# Nanobody substitutions against ferrous iron transport protein A

The target was ferrous iron transport protein A from Eubacteriales.

Target sequence: MQTSLFSLNQLAIGQKAQIVNVEALGPLMPRMLDLGAINGTPIEALHRSPTGDPTAYFIRGTVIALRQEDAQKIVIQSFLP

Starting nanobody, numbered sequentially along the chain: QVQLQESGGGLVQAGESLRLSCAASGGTSSILLMGWFRQAPGKEREFVASIFVSGGTTYAMDFVKGRFTISRDNSKNTLYLQMNSLKPEDTAVYYCAARLDSDRGGEIKDFDYWGQGTQVTVSS

Backbone model:
């Protein structure tokens, strides 16, 4: 059976997933890789700005804030059993 | 440009409470997100809690949820961490951190500014 791939902006607040790739970020990809956002890295949606964007995500022990336009370029999947 | 100064740390017994403060000064109007981190001796720094400055939505990690509350007084540019039911494993240097709103598109940052830390020691 296959695990569904989806975009990080689709991850609901309070849910966890793992990174599949960040290639679609283009010039921002190196910054995400420097944070350790590689295949298999866990990421969690923590909370959202009251205006609805950006969203704070927990990754590699730190918190980043990403707007939907950047988050939609990050491919994630559910944790496999 | 932003300066952060923590205070309120100290020595307490297990089960007691402390309130940490973090006064922000300088170019504070551009701050998007503030947070607390902690670092125990010989361990990596770990994230504790964060708050969006505008409108005040908050998050706290499960290991402190129900015990620690993050809040902010916008009129004083001061971030707080109310720490209740303290345990010896909460012993650490606590750091305040701030992230600017860098929303010209295309920037990915963790926190831009850090305080110098305040020691919290919880004895059994």
């Amino acid at each position: 059976m296959q695990t569904s791939l989806f975009s990080l902006n689709q991850l609901a607040i309070g849910q966890k997933a793992q990174i599949v790739n960040v290639e679609a970020l283009g010039p921002l990809m190196p910054r995400m890789l420097d944070l350790g956002a590689i295949n298999g890295t866990p990421i969690e949606a923590l909370h959202r700005s009251p205006t609805g964007d950006p969203t704070a995500y927990f990754i590699r022990g730190t918190v980043i804030a990403l707007r939907q336009e950047d988050a939609q370029k990050i491919v994630i999947q559910s944790f496999l059993p | 440009q932003v300066q952060l100064q923590e205070s309120g740390g100290g020595l307490v017994q297990a089960g007691e409470s402390l309130r940490l403060s973090c006064a922000a000064s300088g170019g504070t109007s551009s701050i998007l997100l503030m947070g607390w981190f902690r670092q125990a001796p010989g361990k990596e720094r770990e994230f504790v809690a964060s708050i969006f400055v505008s409108g005040g939505t908050t998050y706290a990690m499960d290991f402190v949820k129900g015990r620690f509350t993050i809040s902010r007084d916008n009129s004083k540019n001061t971030l707080y961490l109310q720490m209740n039911s303290l345990k010896p494993e909460d012993t650490a240097v606590y750091y305040c951190a701030a992230r600017l709103d860098s929303d010209r598109g295309g920037e990915i940052k963790d926190f831009d500014y850090w305080g110098q830390g305040t020691q919290v020691t919880v004895s059994s």

All structures and outcomes here were computed from predicted interfaces, not measured.

## Trial 1: glycine 106 to tyrosine

Scoring glycine 106 to tyrosine suggested far poorer binding than the starting design. In the binder's CDR3 loop, Gly106 had only grazed the target's Leu28 and Asp70. With tyrosine there, the complex could not be modelled reliably, perhaps because the loop had no room for a ring. The starting design remained the incumbent.

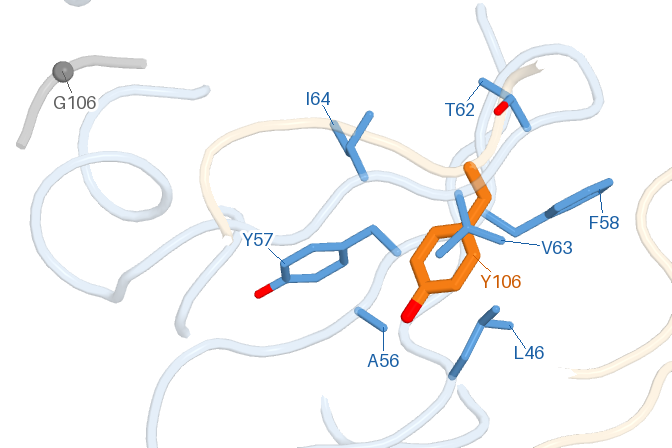
Glycine 106 to tyrosine is overlaid on the earlier design's pose, with the old side chain gray, the new one orange and target residues, including Phe58, Val63 and Ile64, blue. Only one of the repeated predictions is pictured each time, with dashes for its possible hydrogen bonds; only those that persist from model to model count as bonds in the text.

## Trial 2: glycine 105 to arginine

Against the incumbent, glycine 105 to arginine was predicted to bind better. Gly105 in CDR3 had made no lasting contact, whereas Arg105 formed a salt bridge with Glu69 on a target helix. The long, positive side chain probably helped by reaching this acidic group. The substitution was carried forward.

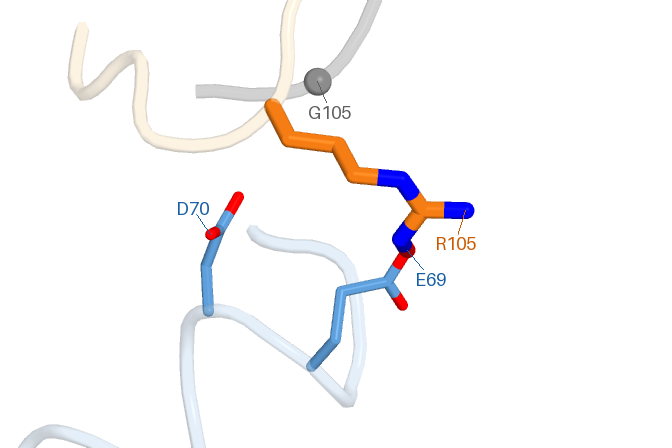
Glycine 105 to arginine is shown with the target's Glu69 and Asp70.

## Trial 3: tyrosine 59 to glutamine, glycine 106 to aspartate

With tyrosine 59 to glutamine and glycine 106 to aspartate built in, the binder was modelled as a far looser partner. In the incumbent, Tyr59 in CDR2 lay against the target's Leu46 and His47, and the Gly106 backbone hydrogen-bonded to target Asp70. The variant had no dependable placement. Losing the ring or setting one acid near another could have been responsible, and neither substitution was kept.

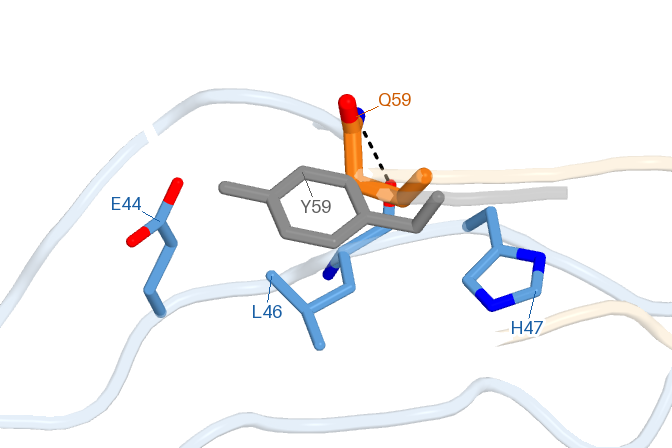
Tyrosine 59 to glutamine is shown with the target's Glu44, Leu46 and His47.

## Trial 4: glycine 56 to lysine, aspartate 110 to glycine

Put simply, glycine 56 to lysine with aspartate 110 to glycine was predicted to make the binder stick far less tightly. Gly56 in CDR2 had only brushed target Pro50, but Asp110 in CDR3 had formed a salt bridge with target Arg31 and both hydrogen-bonded to and rested against target Thr62. Glycine could supply none of that side-chain chemistry, although the variant's binding mode was too uncertain to interpret. Both substitutions were dropped.

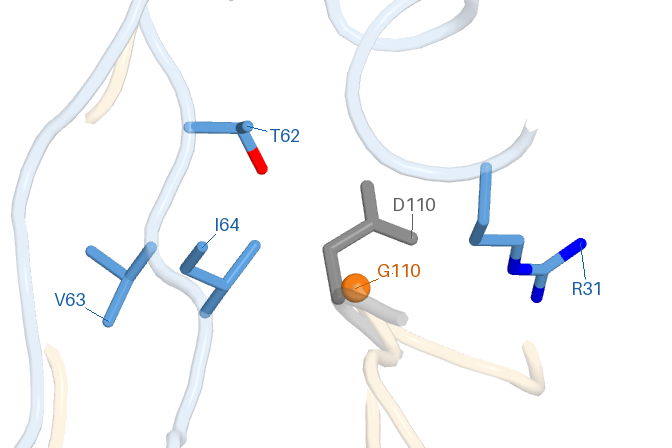
Aspartate 110 to glycine is shown with the target's Arg31, Thr62, Val63 and Ile64.

## Trial 5: glycine 55 to leucine, glycine 106 to lysine

Glycine 55 to leucine with glycine 106 to lysine gave what was predicted to be a far poorer binder than the incumbent. Leu55 in CDR2 made fuller contact with target Pro50 than glycine had. Lys106, however, lost the backbone hydrogen bond to target Asp70 and only skimmed target Leu28, while the binder's Ile108 came away from target Arg31. This hinted at a disturbed CDR3, and the pair was discarded.

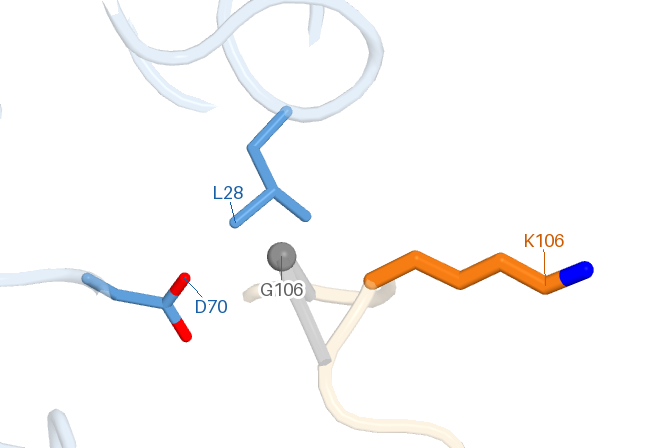
Glycine 106 to lysine is shown with the target's Leu28 and Asp70.

## Trial 6: tyrosine 59 to arginine

Tyrosine 59 to arginine read as a large loss in predicted affinity. Arg59 still lay against the target's Leu46 and His47 and added a salt bridge with its Glu44, while the binder's Asp110 lost its packing against target Thr62. A flat ring may have suited this strand better than a flexible, charged chain, even one with a charge partner. Tyr59 stayed.

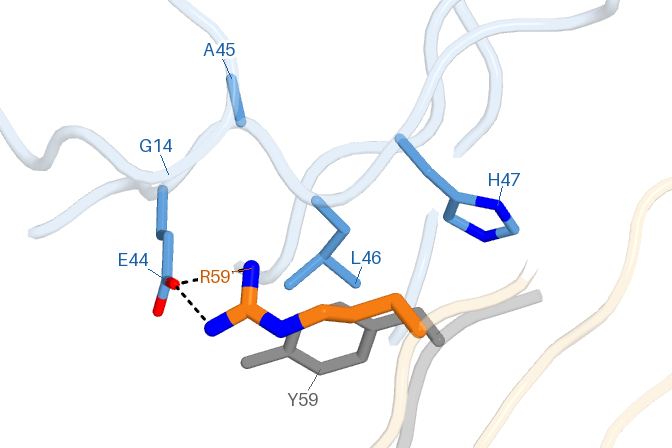
Tyrosine 59 to arginine is shown with target residues including Glu44, Leu46 and His47.

## Trial 7: serine 54 to histidine, aspartate 101 to glutamine

Scoring serine 54 to histidine with aspartate 101 to glutamine suggested poorer binding. Position 54 in CDR2 stayed at the fringe of target Pro50. In CDR3, Asp101 had formed a salt bridge with target Arg67, and neutral Gln101 found no stable partner. The lost charge pair was the likelier cause, though it was not tested alone. The incumbent stood.

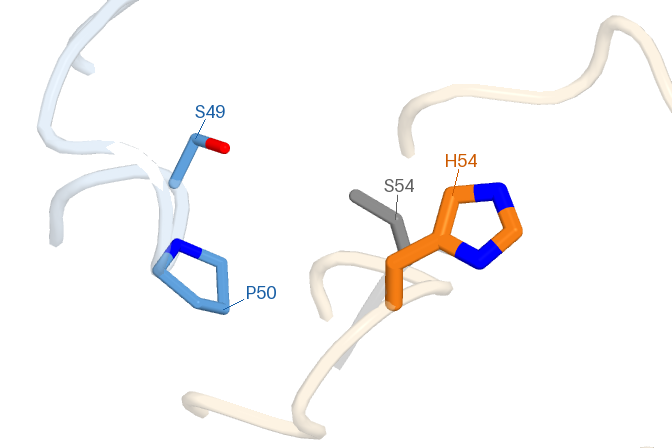
Serine 54 to histidine is shown with the target's Ser49 and Pro50.

## Trial 8: glycine 106 to serine, aspartate 110 to valine

Against the incumbent, glycine 106 to serine with aspartate 110 to valine was predicted to bind worse. Ser106 lost the backbone hydrogen bond to target Asp70 and scarcely reached target Leu28. Val110 exchanged the contacts with the target's Arg31 and Thr62 for nonpolar contact with its Ile64. The new packing apparently did not repay the combined polar losses, and the pair was not adopted.

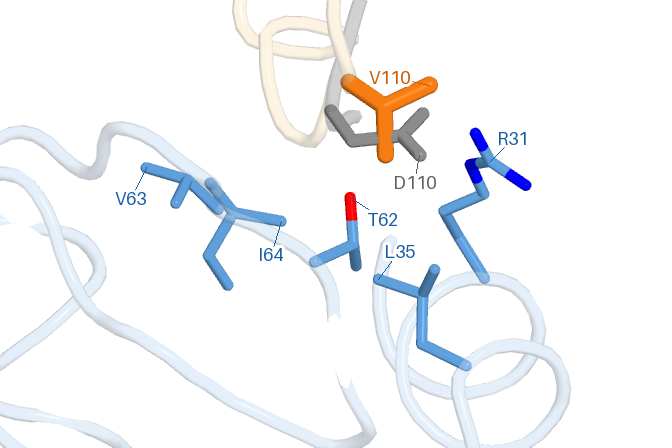
Aspartate 110 to valine is shown with target residues including Arg31, Thr62 and Ile64.

## Trial 9: aspartate 101 to tyrosine, phenylalanine 111 to leucine

With aspartate 101 to tyrosine and phenylalanine 111 to leucine in CDR3, the binder was expected to be a far looser partner. The substitutions removed the acid that had paired with target Arg67 and the ring that had covered target Val63. No trustworthy arrangement of the complex emerged, and either loss might have mattered. Neither substitution was retained.

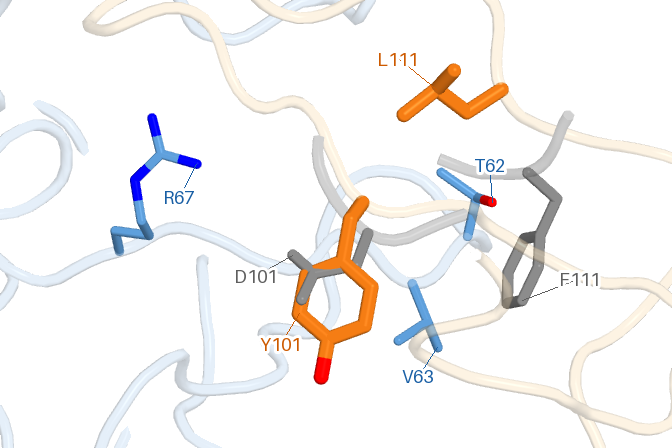
Aspartate 101 to tyrosine and phenylalanine 111 to leucine are shown with the target's Thr62, Val63 and Arg67.

## Trial 10: glycine 106 to serine, lysine 109 to methionine

In short, glycine 106 to serine with lysine 109 to methionine was predicted to make the binder stick more tightly. Lys109 in CDR3 had made only glancing contacts. Met109 settled against the target's Pro54, Ala65 and Arg67, and its backbone hydrogen-bonded to that of Ala65. An uncharged chain plausibly suited this largely nonpolar patch beside an arginine better than lysine had.

Ser106 this time leaned on target Leu28 and hydrogen-bonded to target Asp70, which also gained a backbone hydrogen bond from the binder's Glu107. The binder's Asp110 let go of target Thr62. Neither substitution could be credited alone, and both entered the incumbent.

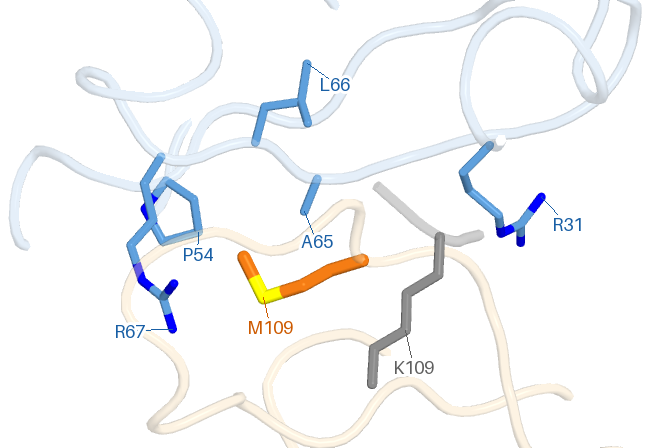
Lysine 109 to methionine is shown with target residues including Pro54, Ala65 and Arg67.

## Trial 11: leucine 32 to phenylalanine, threonine 58 to tyrosine

Leucine 32 to phenylalanine with threonine 58 to tyrosine was computed to give a far poorer binder than the incumbent. Leu32 in CDR1 had rested on target Pro54, and Thr58 in CDR2 had just reached target His47. The larger rings may have crowded the interface or the loops, but the variant could not be placed with confidence. Both were set aside.

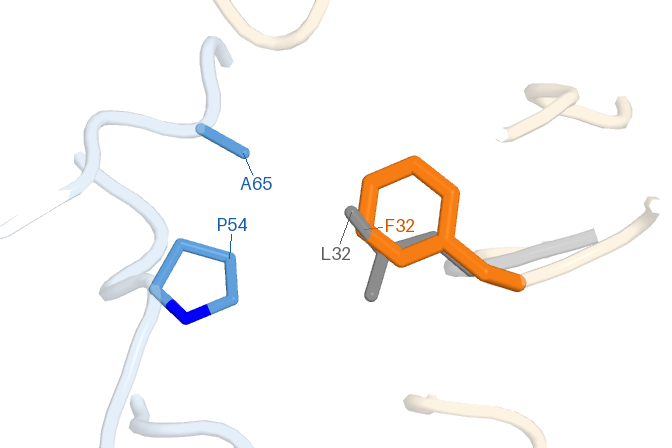
Leucine 32 to phenylalanine is shown with the target's Pro54 and Ala65.

## Trial 12: threonine 58 to proline, arginine 99 to alanine

Threonine 58 to proline with arginine 99 to alanine read as a gain in predicted affinity. Their own contacts did not explain it: position 58 still only grazed target His47, and position 99 in CDR3 had no steady partner before or after.

Elsewhere, the binder's Ser54 gained a hydrogen bond to target Ser49 and contact with target Pro50, and its Glu107 formed a salt bridge with target Arg31. Binder Thr57 released the target's Arg48 backbone and Pro50. A stiffer backbone at 58 or a smaller residue at 99 may have repositioned the loops. Both substitutions were carried forward.

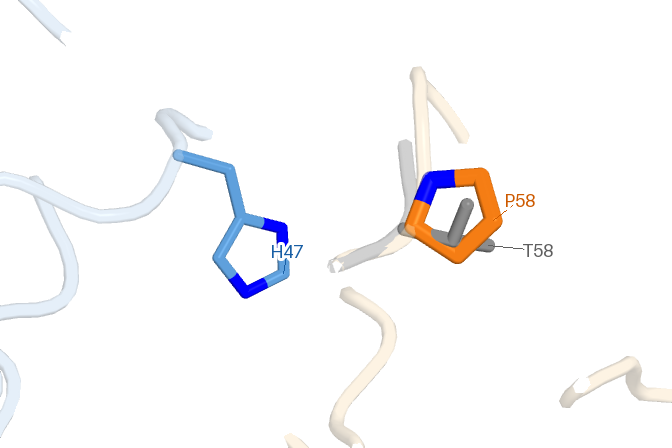
Threonine 58 to proline is shown with the target's His47.

## Trial 13: phenylalanine 111 to methionine

Scoring phenylalanine 111 to methionine suggested essentially unchanged binding. Met111 covered target Val63 as the ring had, and the binder's Tyr59 gained a hydrogen bond to target Glu44. The position seemed to need nonpolar bulk without requiring an aromatic ring. The incumbent kept Phe111.

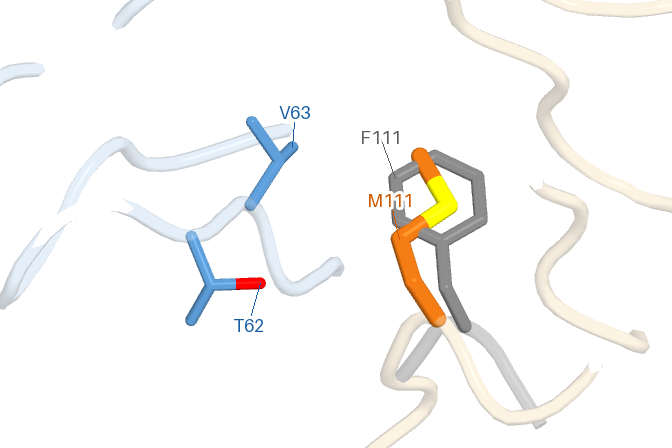
Phenylalanine 111 to methionine is shown with the target's Thr62 and Val63.

## Trial 14: phenylalanine 52 to leucine, phenylalanine 111 to tyrosine

Against the incumbent, phenylalanine 52 to leucine with phenylalanine 111 to tyrosine was predicted to bind far worse. Phe52 in CDR2 had nestled among the target's His47, Arg48, Ser49, Pro54 and Ala56. Leucine may have underfilled that site, or the Tyr111 hydroxyl may have been unwelcome near target Val63. No reliable binding mode was found, and the pair was rejected.

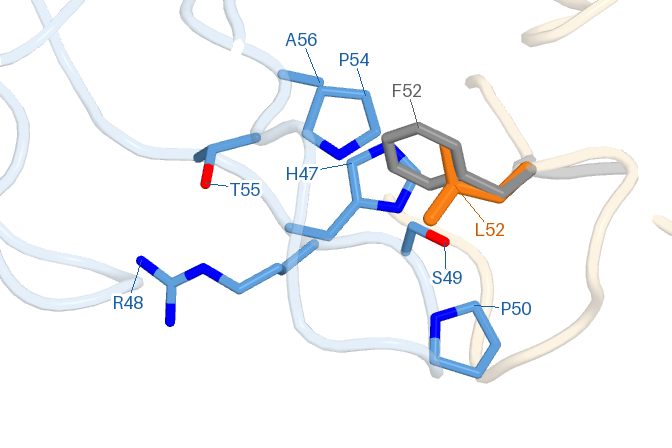
Phenylalanine 52 to leucine is overlaid on the earlier design's pose, with target residues including His47, Ser49, Pro54 and Ala56.

## Trial 15: leucine 33 to arginine

With leucine 33 to arginine in CDR1, the binder was modelled as a looser partner. Leu33 had lightly touched the target's His47, Ala56 and Val63, whereas Arg33 pressed against its Ala65. Binder Ser106 and Ile108 gained packing with target Leu28 and Leu35, respectively, but binder Ser54 lost its hydrogen bond to target Ser49. Placing a charge in mostly nonpolar surroundings may have outweighed the added contact. Leu33 stayed.

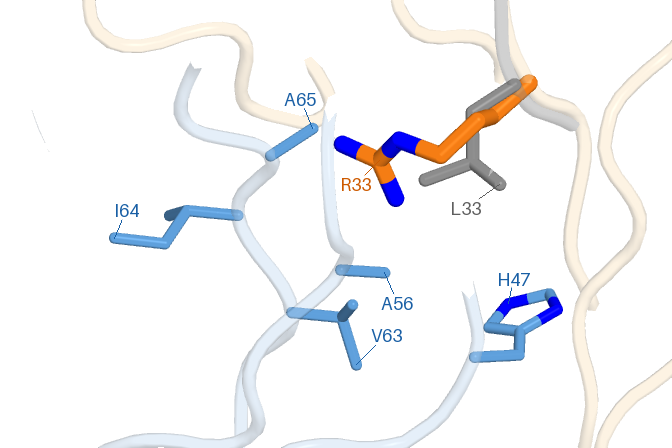
Leucine 33 to arginine is shown with target residues including His47, Ala56, Val63 and Ala65.

## Trial 16: isoleucine 51 to proline, proline 58 to phenylalanine

Put simply, isoleucine 51 to proline with proline 58 to phenylalanine was predicted to make the binder stick far less tightly. Position 51 stayed marginal to target His47, and Phe58 made no lasting contact. The binder's Phe47 lost target Leu46, while its Ser50 and Ser54 lost their hydrogen bonds to target His47 and Ser49. Adding one proline and removing another may have reshaped CDR2. The incumbent was retained.

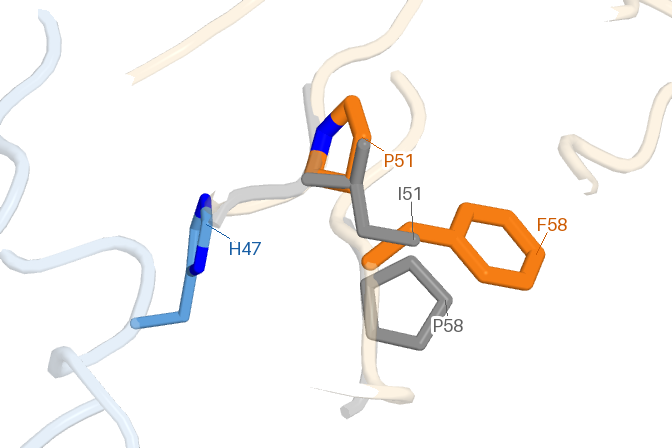
Isoleucine 51 to proline and proline 58 to phenylalanine are shown with the target's His47.

## Trial 17: aspartate 110 to valine

Aspartate 110 to valine was predicted to leave the binder on par with the incumbent. The salt bridge with target Arg31 gave way to packing against target Ile64. Unlike in trial 8, Asp110 had no hold on target Thr62 to lose, and binder Glu107 also paired with Arg31, which may have made the exchange affordable. Asp110 was kept.

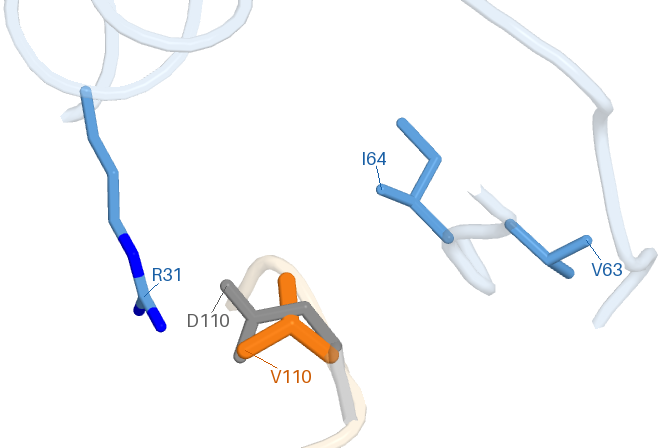
Aspartate 110 to valine is shown with the target's Arg31, Val63 and Ile64.

## Trial 18: aspartate 110 to tyrosine

Aspartate 110 to tyrosine read as no real difference in predicted affinity. Tyr110 gave up the salt bridge with target Arg31 and lay against the target's Leu35 and Ile64. Binder Ser106 gained contact with target Leu28, while binder Ile108 lost its backbone hydrogen bond to Arg31. Nonpolar gains appeared to balance polar losses, and the incumbent stood.

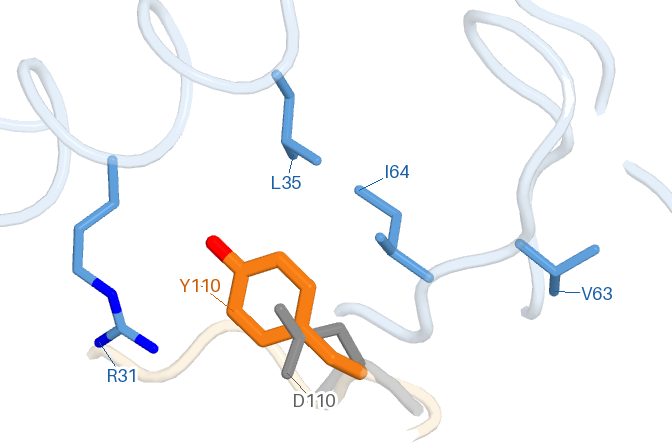
Aspartate 110 to tyrosine is shown with the target's Arg31, Leu35, Val63 and Ile64.

## The final design

The best design came from trial 12 and carried threonine 58 to proline, arginine 99 to alanine, glycine 105 to arginine, glycine 106 to serine and lysine 109 to methionine. It was predicted to bind far better than the starting design, with a confidently modelled interface.

Final sequence: QVQLQESGGGLVQAGESLRLSCAASGGTSSILLMGWFRQAPGKEREFVASIFVSGGTPYAMDFVKGRFTISRDNSKNTLYLQMNSLKPEDTAVYYCAAALDSDRRSEIMDFDYWGQGTQVTVSS

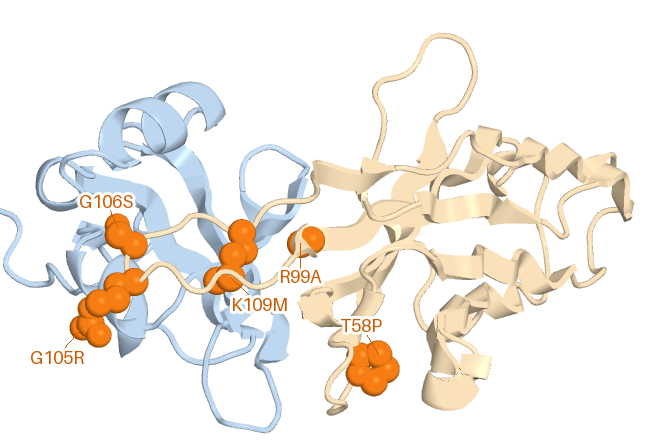
The whole final complex is shown with the target pale blue, the binder pale orange and the side chains that differ from the start as orange spheres.

## What the predictions favored

Along the target's strands and its loop around Pro50, the predictions favored nonpolar packing edged by small hydrogen-bonding residues. The binder's Phe52 sat between target His47 and Pro54, its Tyr59 covered target Leu46 and His47, and its Leu32 met Pro54. Binder Ser50, Ser54 and Thr57 supplied hydrogen bonds. Framework Phe47 and Met61, never varied, lay against target Phe58. Pro58 and Ala99 in the binder helped as a pair, apparently indirectly.

In CDR3, the predictions favored complementary charges around a hydrophobic center. Binder Asp101, Arg105 and Glu107 paired with target Arg67, Glu69 and Arg31, respectively, and Arg105 was the only gain isolated by a single substitution. Binder Ile108 lay between the target's Leu28, Met32 and Leu66, Met109 covered target Ala65, and phenylalanine or methionine at 111 covered target Val63. In the final background, position 110 accepted aspartate, valine or tyrosine.

The predictions disfavored arginine at binder positions 33 and 59, despite the new contacts it made. At 106 they pointed to glycine or serine, since every variant with a larger residue fared far worse, although only tyrosine was tested alone. Replacing the binder's Leu32, Phe52 or Asp101, or putting proline at 51, also looked best avoided, with the caution that each was tried only alongside another substitution.